# Designing a minibinder against C. elegans EEED8.12

The starting design is a 92-residue minibinder with five strands and one helix, and it has no well-defined position on its target, the putative RNA-binding protein EEED8.12 of Caenorhabditis elegans.

Target sequence: MAPTTVIADNNCNEESSNSFEMEIEAESAILEQIQNKMAKNLESAAYVPPTEEEQKAIDAKSVFIGNVDFNSTIEEVEEHFKGCGHIVRTTIPKDKFTKKQKNFAYIEFDDSSSIENALVMNGSLFRSRPIVVTAKRTNIPGMGHGVRGSSRGTFGRGRGAARGAPGRQQTVVVKYVYVNGPNRGGRGGRGRRFNPY

Starting design: SYHMYIFGKFYDKKTGKEYEIEVEIIDDDLSEEELKELVEDIAEDIVEEFLKKGKDGYLNLLKVYKDGKKVKPYASYILKKGKVIYQKKYNQ

Predicted complex (target, then binder):
């Protein structure tokens, strides 16, 4: 059995802790059902990361957005691009160690026809900055193509990989968040454990 | 080399929206202990980002190994009012 921790909100009235604990117990059962269903779905599907061809298909429905204000939210980016098509996923990466949001984003649409609409947004003002919008290139970690195209500034691994040992000291991780709607930004974070408590 | 993914879903109770999370870990030299610590750091960062954004809801995280045949639950959390009010970590 996995360890279970219940963390009560000490800013709340202690006299209602029995009602609070009963609610947590009911919700925890729902939570575990969701977890088990996710695991069974992934296991039964024999989940496999996208192949190179599958990743190309995803990238063909995606755009890169440069010069994005550091204070931007996923919701603001999606609002700016919502007229271009149905958005499947929006990612704003963060630096793992500094916790600073990167100045670029990705948007994946459900259909590649939306890309042409999104490319029209190139040079538009977002938070008073002229953003850059280009088609996303396929940059599978460890599988770079070295292709020269209209977006020659290949995003991602190419810049980082030249500087250090892959994956270990900087944790070479392709991070993204996607949703059926608004999401959180990419993975930024601490390079050390937050206190063991 | 290790190829492992952390797969997650967050259900926002206020809006009903779902967020999907996928983190790829690629490293040639991680020991099992180092990988465990890295996964824990990543999970803490994911939780912290949702808390910082004021999201209330359910977060579930799994580990998926590169061949897709090993799917292991990692943790489950309930987030409310900027705090983790419930968590369960699954041993694997």
């Amino acid at each position: 059995m996995a360890p279970t921790t219940v963390i009560a909100d000490n800013n709340c009235n202690e006299e209602s802790s029995n009602s609070f604990e009963m609610e947590i117990e009911a919700e925890s059962a729902i939570l575990e059902q969701i977890q088990n269903k996710m695991a069974k779905n992934l296991e039964s599907a024999a989940y496999v990361p996208p192949t190179e061809e599958e990743q190309k298909a995803i990238d063909a429905k995606s755009v890169f957005i440069g010069n994005v204000d550091f204070n931007s939210t996923i919701e603001e980016v999606e609002e700016h691009f919502k007229g271009c098509g149905h958005i499947v996923r929006t990612t704003i990466p963060k630096d793992k160690f500094t916790k600073k949001q990167k100045n670029f984003a990705y948007i994946e649409f459900d259909d590649s026809s939306s890309i042409e609409n999104a490319l029209v947004m190139n040079g538009s003002l977002f938070r008073s900055r002229p953003i850059v919008v280009t088609a996303k290139r396929t940059n599978i970690p460890g599988m770079g193509h070295g292709v020269r195209g209209s977006s020659r500034g290949t995003f991602g691994r190419g810049r980082g990989a030249a500087r250090g040992a892959p994956g270990r000291q900087q944790t070479v991780v392709v991070k993204y968040v996607y949703v059926n709607g608004p999401n959180r930004g990419g993975r930024g974070g601490r390079g050390r454990r937050f206190n063991p408590y | 080399s290790y190829h492992m993914y952390i797969f997650g879903k967050f259900y926002d109770k206020k809006t009903g929206k779902e967020y999907e999370i996928e983190v790829e870990i690629i490293d040639d030299d991680l020991s099992e202990e180092e990988l465990k610590e890295l996964v824990e750091d990543i999970a803490e960062d994911i939780v912290e980002e949702f808390l910082k954004k004021g999201k209330d809801g359910y977060l579930n995280l799994l580990k998926v190994y590169k061949d897709g045949k090993k799917v292991k639950p990692y943790a489950s959390y309930i987030l409310k009012k900027g705090k983790v009010i419930y968590q369960k970590k699954y041993n694997q």

Every structure here, and every gain, loss or unchanged outcome, is a computational estimate rather than a measurement. Each mutant is compared with the parent sequence, the best design so far. Residues belong to the binder unless marked as the target's.

## 1. E24G/Y58L/Y86F

E24G/Y58L/Y86F is predicted to impair binding. Glycine may destabilize strand 2, while strand 3 loses an aromatic ring and strand 5 a hydroxyl. Neither design docks reliably, so contacts cannot explain the decline.

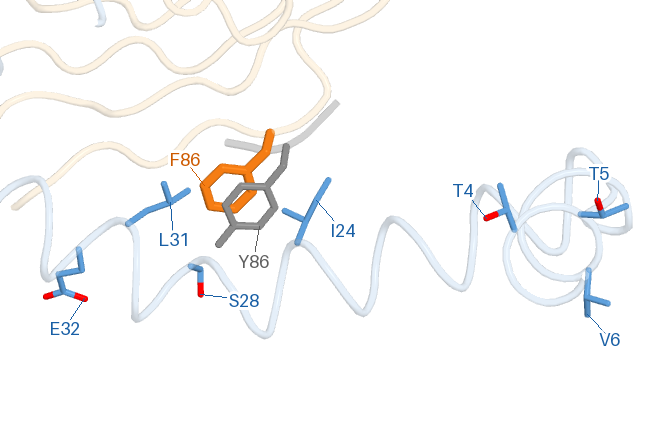
Y86F near target I24, S28 and L31, with the old side chain gray, the new one orange and target residues blue. Here and below, any dashes link polar atoms that lie close in one sampled model; the text follows the consensus of the predictions, so the two can differ.

## 2. Y19W/N60H/K83H

Y19W/N60H/K83H leaves predicted binding about the same. Strand 2 gains a larger ring and strands 3 and 5 each gain a histidine, but the binder's placement stays uncertain.

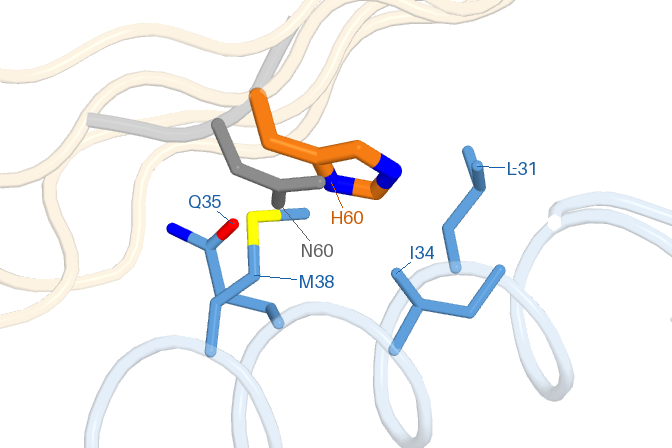
N60H with target L31, I34, Q35 and M38.

## 3. E18K/E22F/A75L

E18K/E22F/A75L is predicted to be tolerated, without benefit. Replacing two acidic side chains on strand 2 and enlarging an alanine on strand 4 establishes no clear interface.

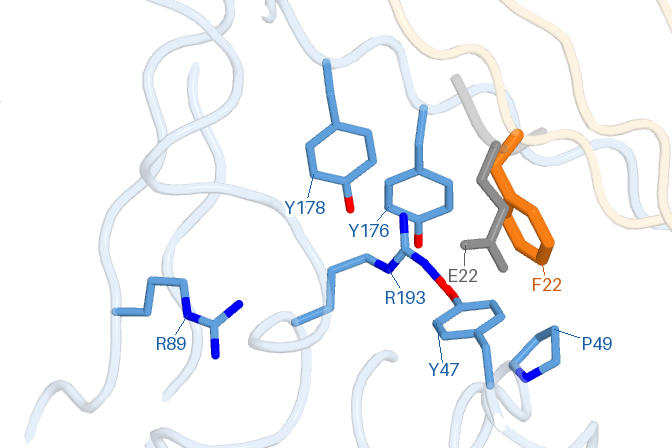
E22F near target Y47, R89, Y176 and Y178.

## 4. Y19Q/I25Y/L30W

With Y19Q/I25Y/L30W, the modelled interaction hardly changes. Strand 2 trades a ring for an amide and two loop residues become aromatic, yet docking remains unresolved.

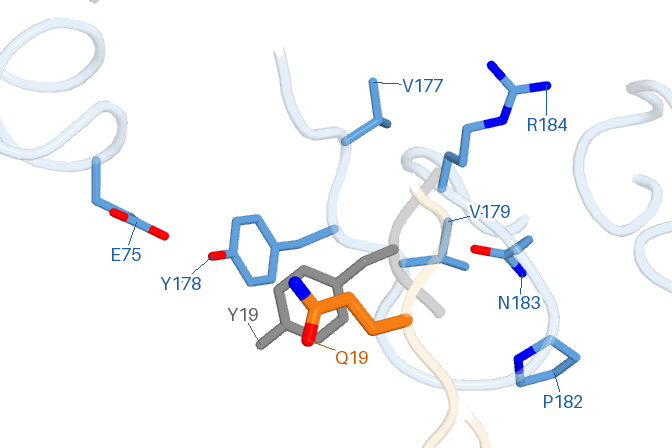
Y19Q near target E75, V177, Y178 and V179.

## 5. L30Q/I78H/Y86W

L30Q/I78H/Y86W is probably a poorer predicted binder. It makes a loop and strand 4 more polar and adds bulk to strand 5. There are no dependable contacts to supply a reason.

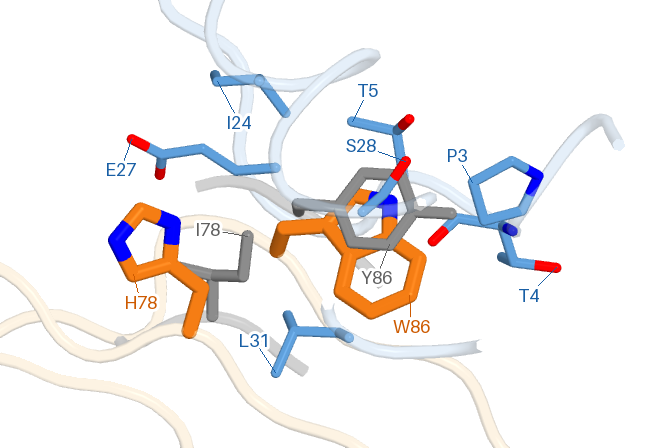
Y86W and I78H near target I24, E27, S28 and L31.

## 6. K13H/E18W/V23E

K13H/E18W/V23E has little effect on predicted binding. A loop lysine becomes histidine and strand 2 gains a tryptophan and a relocated negative charge, without settling the binder on a site.

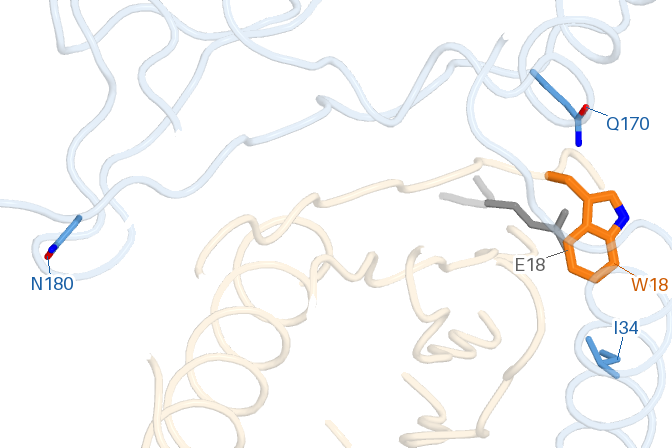
E18W with target I34, Q170 and N180.

## 7. Y5R/D27T/K52Q

Y5R/D27T/K52Q is predicted to bind much as the parent sequence does. Adding a charge to strand 1 and removing charges from a loop and the helix leaves the orientation undetermined.

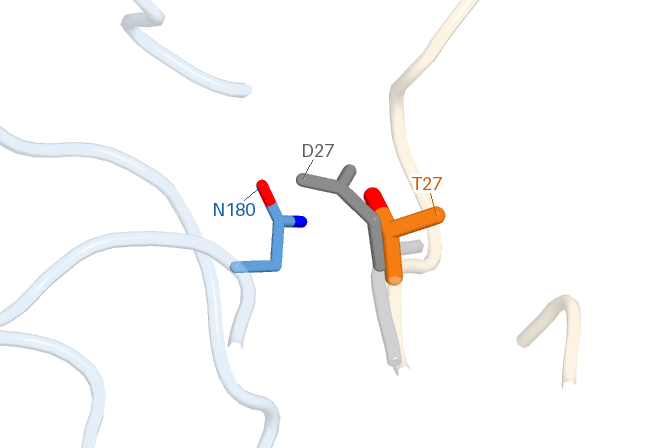
D27T near target N180, with the old binder overlaid on the new pose.

## 8. Y19M/E40W/G68T

Y19M/E40W/G68T is neutral in the prediction. A flexible methionine on strand 2, a tryptophan on the helix and a more constrained loop residue yield no reliable pose. The starting design is still the parent sequence.

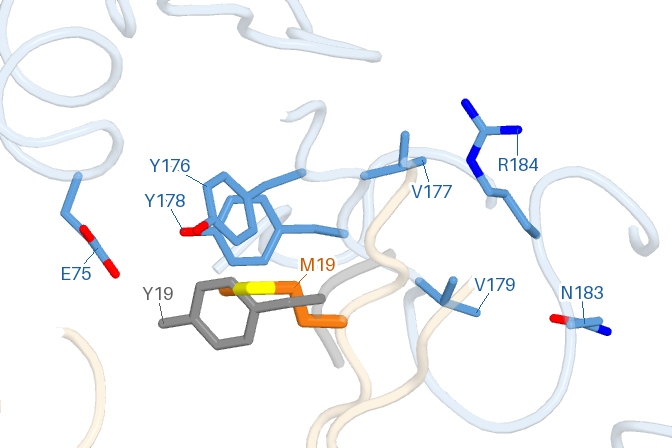
Y19M near target E75, Y176, V177 and Y178.

## 9. E44D/L62F/Y77R

With E44D/L62F/Y77R, the modelled interaction gets stronger, and this mutant becomes the parent sequence. The binder now has a defined pose, in which F62 on strand 3 rests against target helix residues Q35, M38, A39 and L42. A broad aromatic ring suits this largely nonpolar patch.

D44 on the helix makes no consistent contact, and R77 on strand 4 only grazes target L31. F62 is therefore a plausible contributor, although no mutant tests it alone.

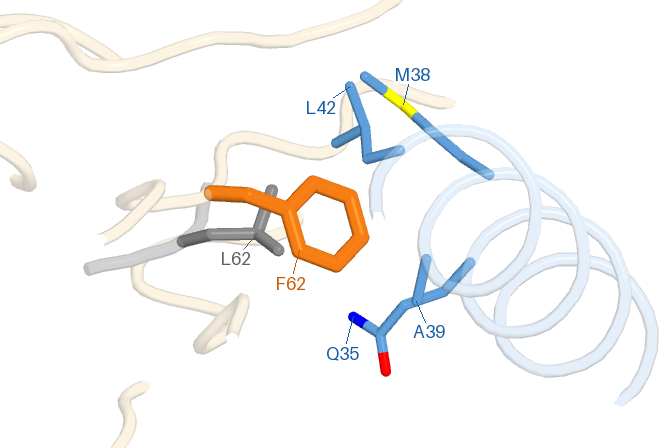
L62F with target Q35, M38, A39 and L42.

## 10. E20S/L38I/R77F

E20S/L38I/R77F is predicted to bind more weakly, and the defined pose disappears. In the parent sequence, E20 on strand 2 pairs its backbone with target V177 and touches target V179, helix residue L38 meets target K96, and R77 is peripheral. Isoleucine's branching near the backbone may suit the helix less well, but the effects cannot be separated.

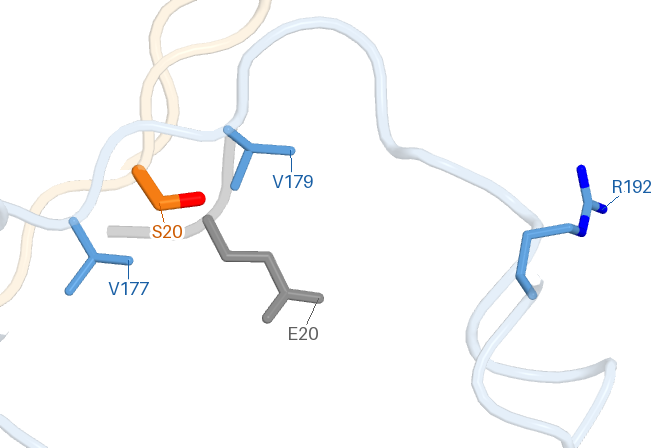
E20S with target V177, V179 and R192.

## 11. K17T/F50I/Y90W

K17T/F50I/Y90W is predicted to be damaging, and docking becomes uncertain. Beforehand, Y90 on strand 5 hydrogen-bonds to target Q35, helix residue F50 brushes target Y176, and K17 on strand 2 has no regular partner. Losing the tyrosine hydroxyl could matter, as could altered packing around the helix.

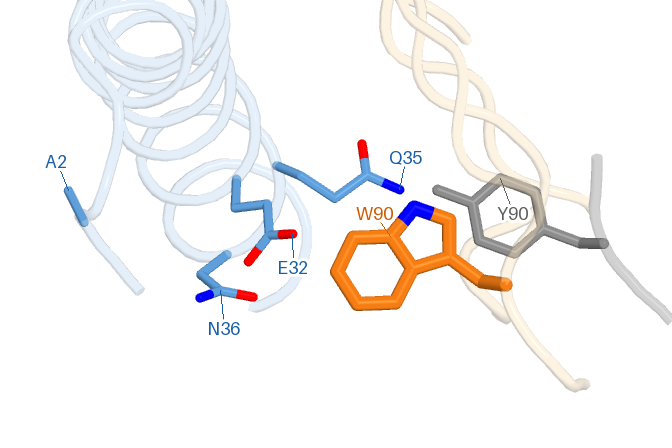
Y90W near target E32, Q35 and N36.

## 12. D27N/I78K/N91M

The modelled interaction gets weaker with D27N/I78K/N91M, and no reliable pose remains. In the parent sequence, I78 on strand 4 lies against target E27, S28 and L31, whereas loop residues D27 and N91 make little or no contact. Lysine may be a poor replacement for that compact hydrophobic side chain, despite the nearby glutamate.

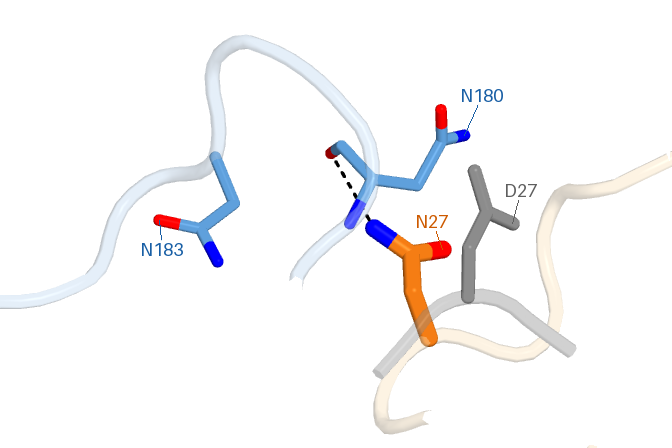
D27N near target N180 and N183, with the old binder overlaid on the new pose.

## 13. L38I/Y58K/I85L

L38I/Y58K/I85L is a poorer predicted binder and loses its clear placement. Y58 on strand 3 normally hydrogen-bonds to target E27 and covers target I30, L31 and I34, a combination lysine is unlikely to reproduce. I85 on strand 5 makes only glancing contacts, but L38I also occurs in mutant 10 and may share responsibility.

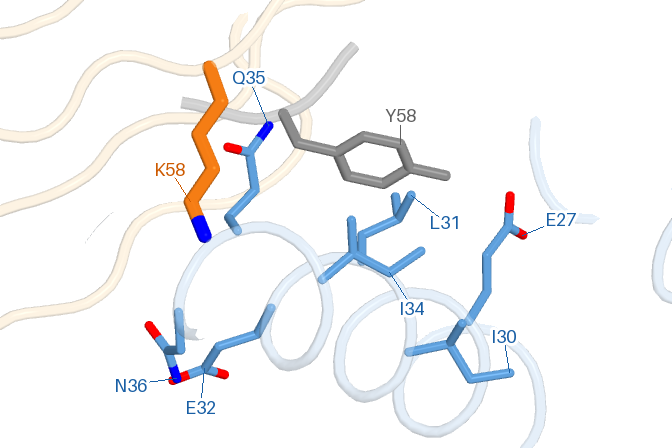
Y58K near target E27, I30, L31 and I34.

## 14. Y11Q/I26P/Q87K

Y11Q/I26P/Q87K is predicted to improve binding and is carried forward. Loop residue 26, which only skims target N139 and T171 as isoleucine, sits against target Y178 as proline. On strand 1, Q11 touches target I34 more lightly than tyrosine does, and on strand 5, K87 gives up faint contacts with target T4 and T5.

The binder also shifts: the E20 backbone now pairs with target V172 and V174, and E22 gains a backbone hydrogen bond to target V174. This new strand alignment may matter more than any single side chain.

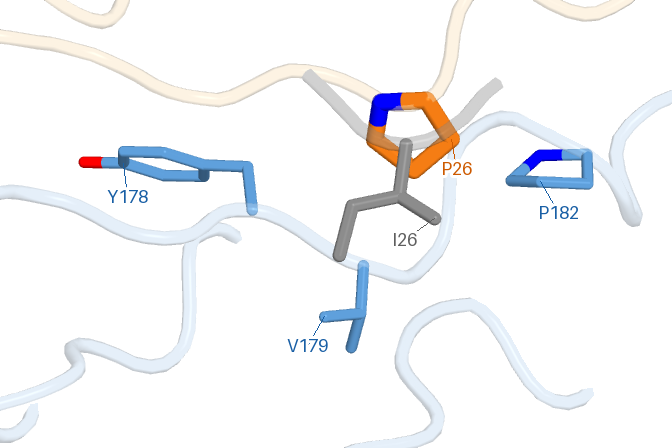
I26P near target Y178, V179 and P182, with the old binder overlaid on the new pose.

## 15. E20S/P26I/K72M

E20S/P26I/K72M leaves predicted binding essentially level and is not kept. S20 retains the backbone bonds to target V172 and V174, which need no particular side-chain group. I26 touches target Y178 and V179 and pairs with the backbone of the former, while position 72 on strand 4 stays out of contact. Proline at 26 thus appears dispensable.

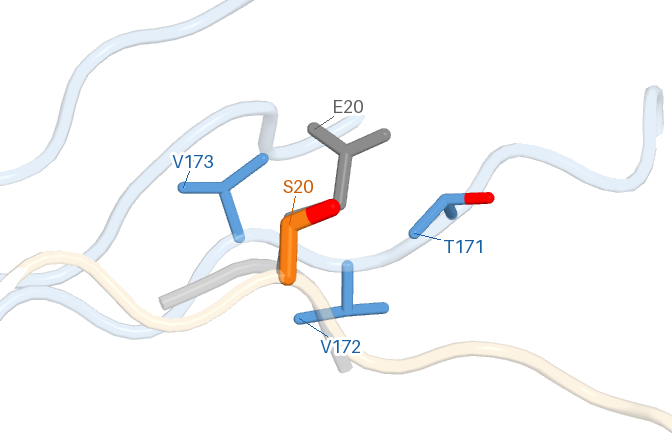
E20S with target T171, V172 and V173.

## 16. P26I/K69S/I78V

P26I/K69S/I78V is predicted to be tolerated without gain, so the parent sequence stands. I26 forms backbone bonds to target Y178 and N180, and loop residue 69 loses only a marginal contact with target E43. V78 still meets target E27 and L31, suggesting that a smaller hydrophobic side chain suffices.

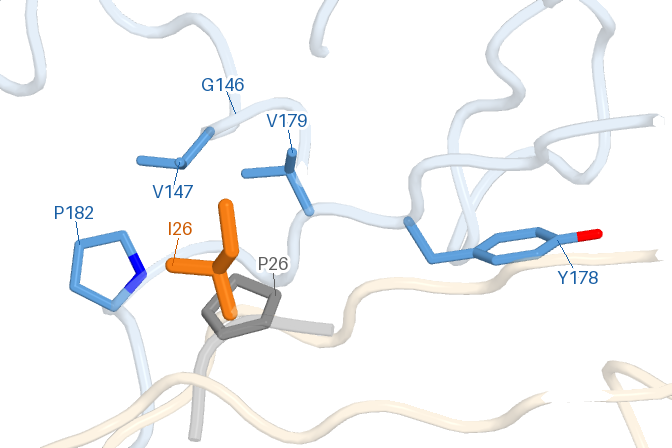
P26I near target G146, Y178 and V179.

## 17. I25L/N60S/N91F

I25L/N60S/N91F is predicted to impair binding. On strand 3, S60 still touches target Q35 but lacks asparagine's hydrogen bond to it, perhaps because serine is too short. Loop positions 25 and 91 have no lasting contacts in either design. The binder also moves, breaking the S76 bond to target Q35 and the K53 salt bridge to target E75.

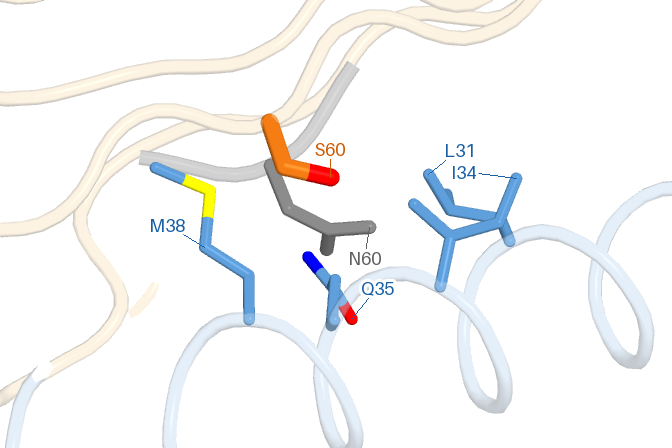
N60S with target L31, I34, Q35 and M38.

## 18. K9V/K53M/K63L

K9V/K53M/K63L is predicted to bind far more tightly and becomes the parent sequence. On the helix, M53 gives up lysine's salt bridge to target E75 but extends its packing from target T73 across target I74 and E75. V9 on strand 1 keeps the contact with target M38, now through a nonpolar, strand-favoring side chain. Position 63 on strand 3 remains without a steady partner.

As the pose adjusts, D45 gains a salt bridge to target K94 and E22 meets target R89, while E49 loses its hydrogen bond to target Y176. Better hydrophobic matching and repositioning plausibly work together, but no one substitution can be credited.

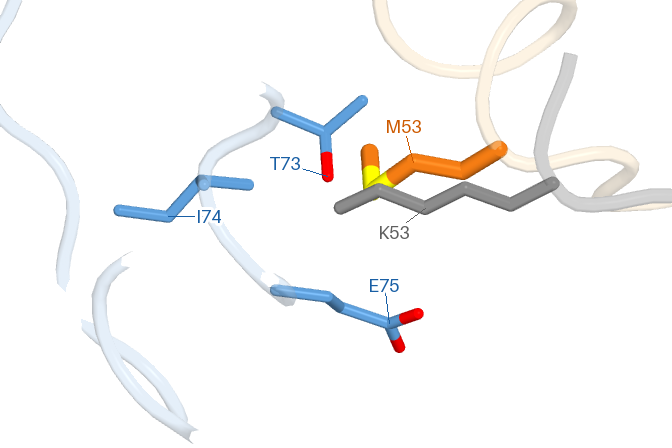
K53M with target T73, I74 and E75.

## 19. E20Y/E24W/N60Y

With E20Y/E24W/N60Y, the modelled interaction gets much weaker. Y20 keeps its backbone pairing, but W24 loses glutamate's salt bridge to target K175 and its backbone bond to target Y176. Y60 covers more of the target helix yet forfeits the hydrogen bonds to target L31 and Q35.

The binder shifts, separating Y5 and F7 from target Y47, and V9 from target M38. The bulkier residues seem to gain new contacts at the expense of a well-fitted arrangement.

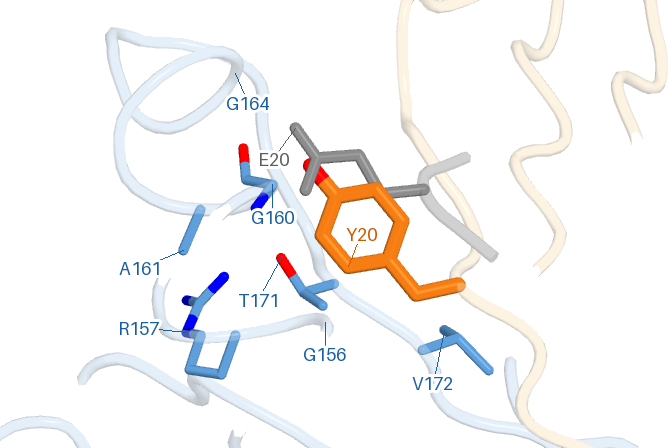
E20Y near target G156, G160, T171 and V172.

## The final design

Mutant 18 is the best overall, a far better predicted binder than the starting design, with a confidently modelled interface. It carries K9V/Y11Q/I26P/E44D/K53M/L62F/K63L/Y77R/Q87K.

Final sequence: SYHMYIFGVFQDKKTGKEYEIEVEIPDDDLSEEELKELVEDIADDIVEEFLKMGKDGYLNLFLVYKDGKKVKPYASRILKKGKVIYKKKYNQ

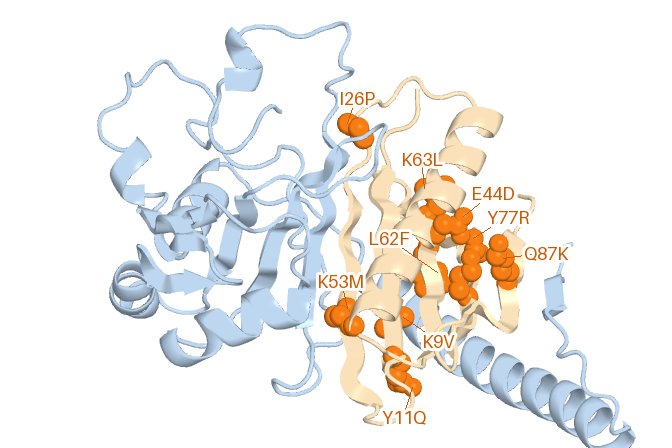
The final complex, with the target pale blue, the binder pale orange and side chains that differ from the start as orange spheres.

## What this target wants from a binder

The predictions favor hydrophobic coverage of the target helix around its L31, I34, M38 and L42: aromatics at binder positions 7, 58, 62 and 86, valine at 9, and isoleucine or valine at 78. Polar partners complete that surface, with Y58 bonding to target E27, and N60, S76 and Y90 to target Q35.

They also favor backbone pairing of binder residues 18, 20, 22 and 24 with target V172, V174 and Y176. Acidic side chains complement the nearby charges: E22 with target R89, E24 with target K175, and D45 and E49 with target K94. Methionine at 53 fits against target T73 to E75, while positions 20 and 26 tolerate serine and isoleucine, respectively.

Because substitutions come in groups, the warnings are inferences. The predictions argue against lysine at 58 or 78, isoleucine at 38, tryptophan at 24 or 90, and replacements for N60 that sacrifice its hydrogen bonds.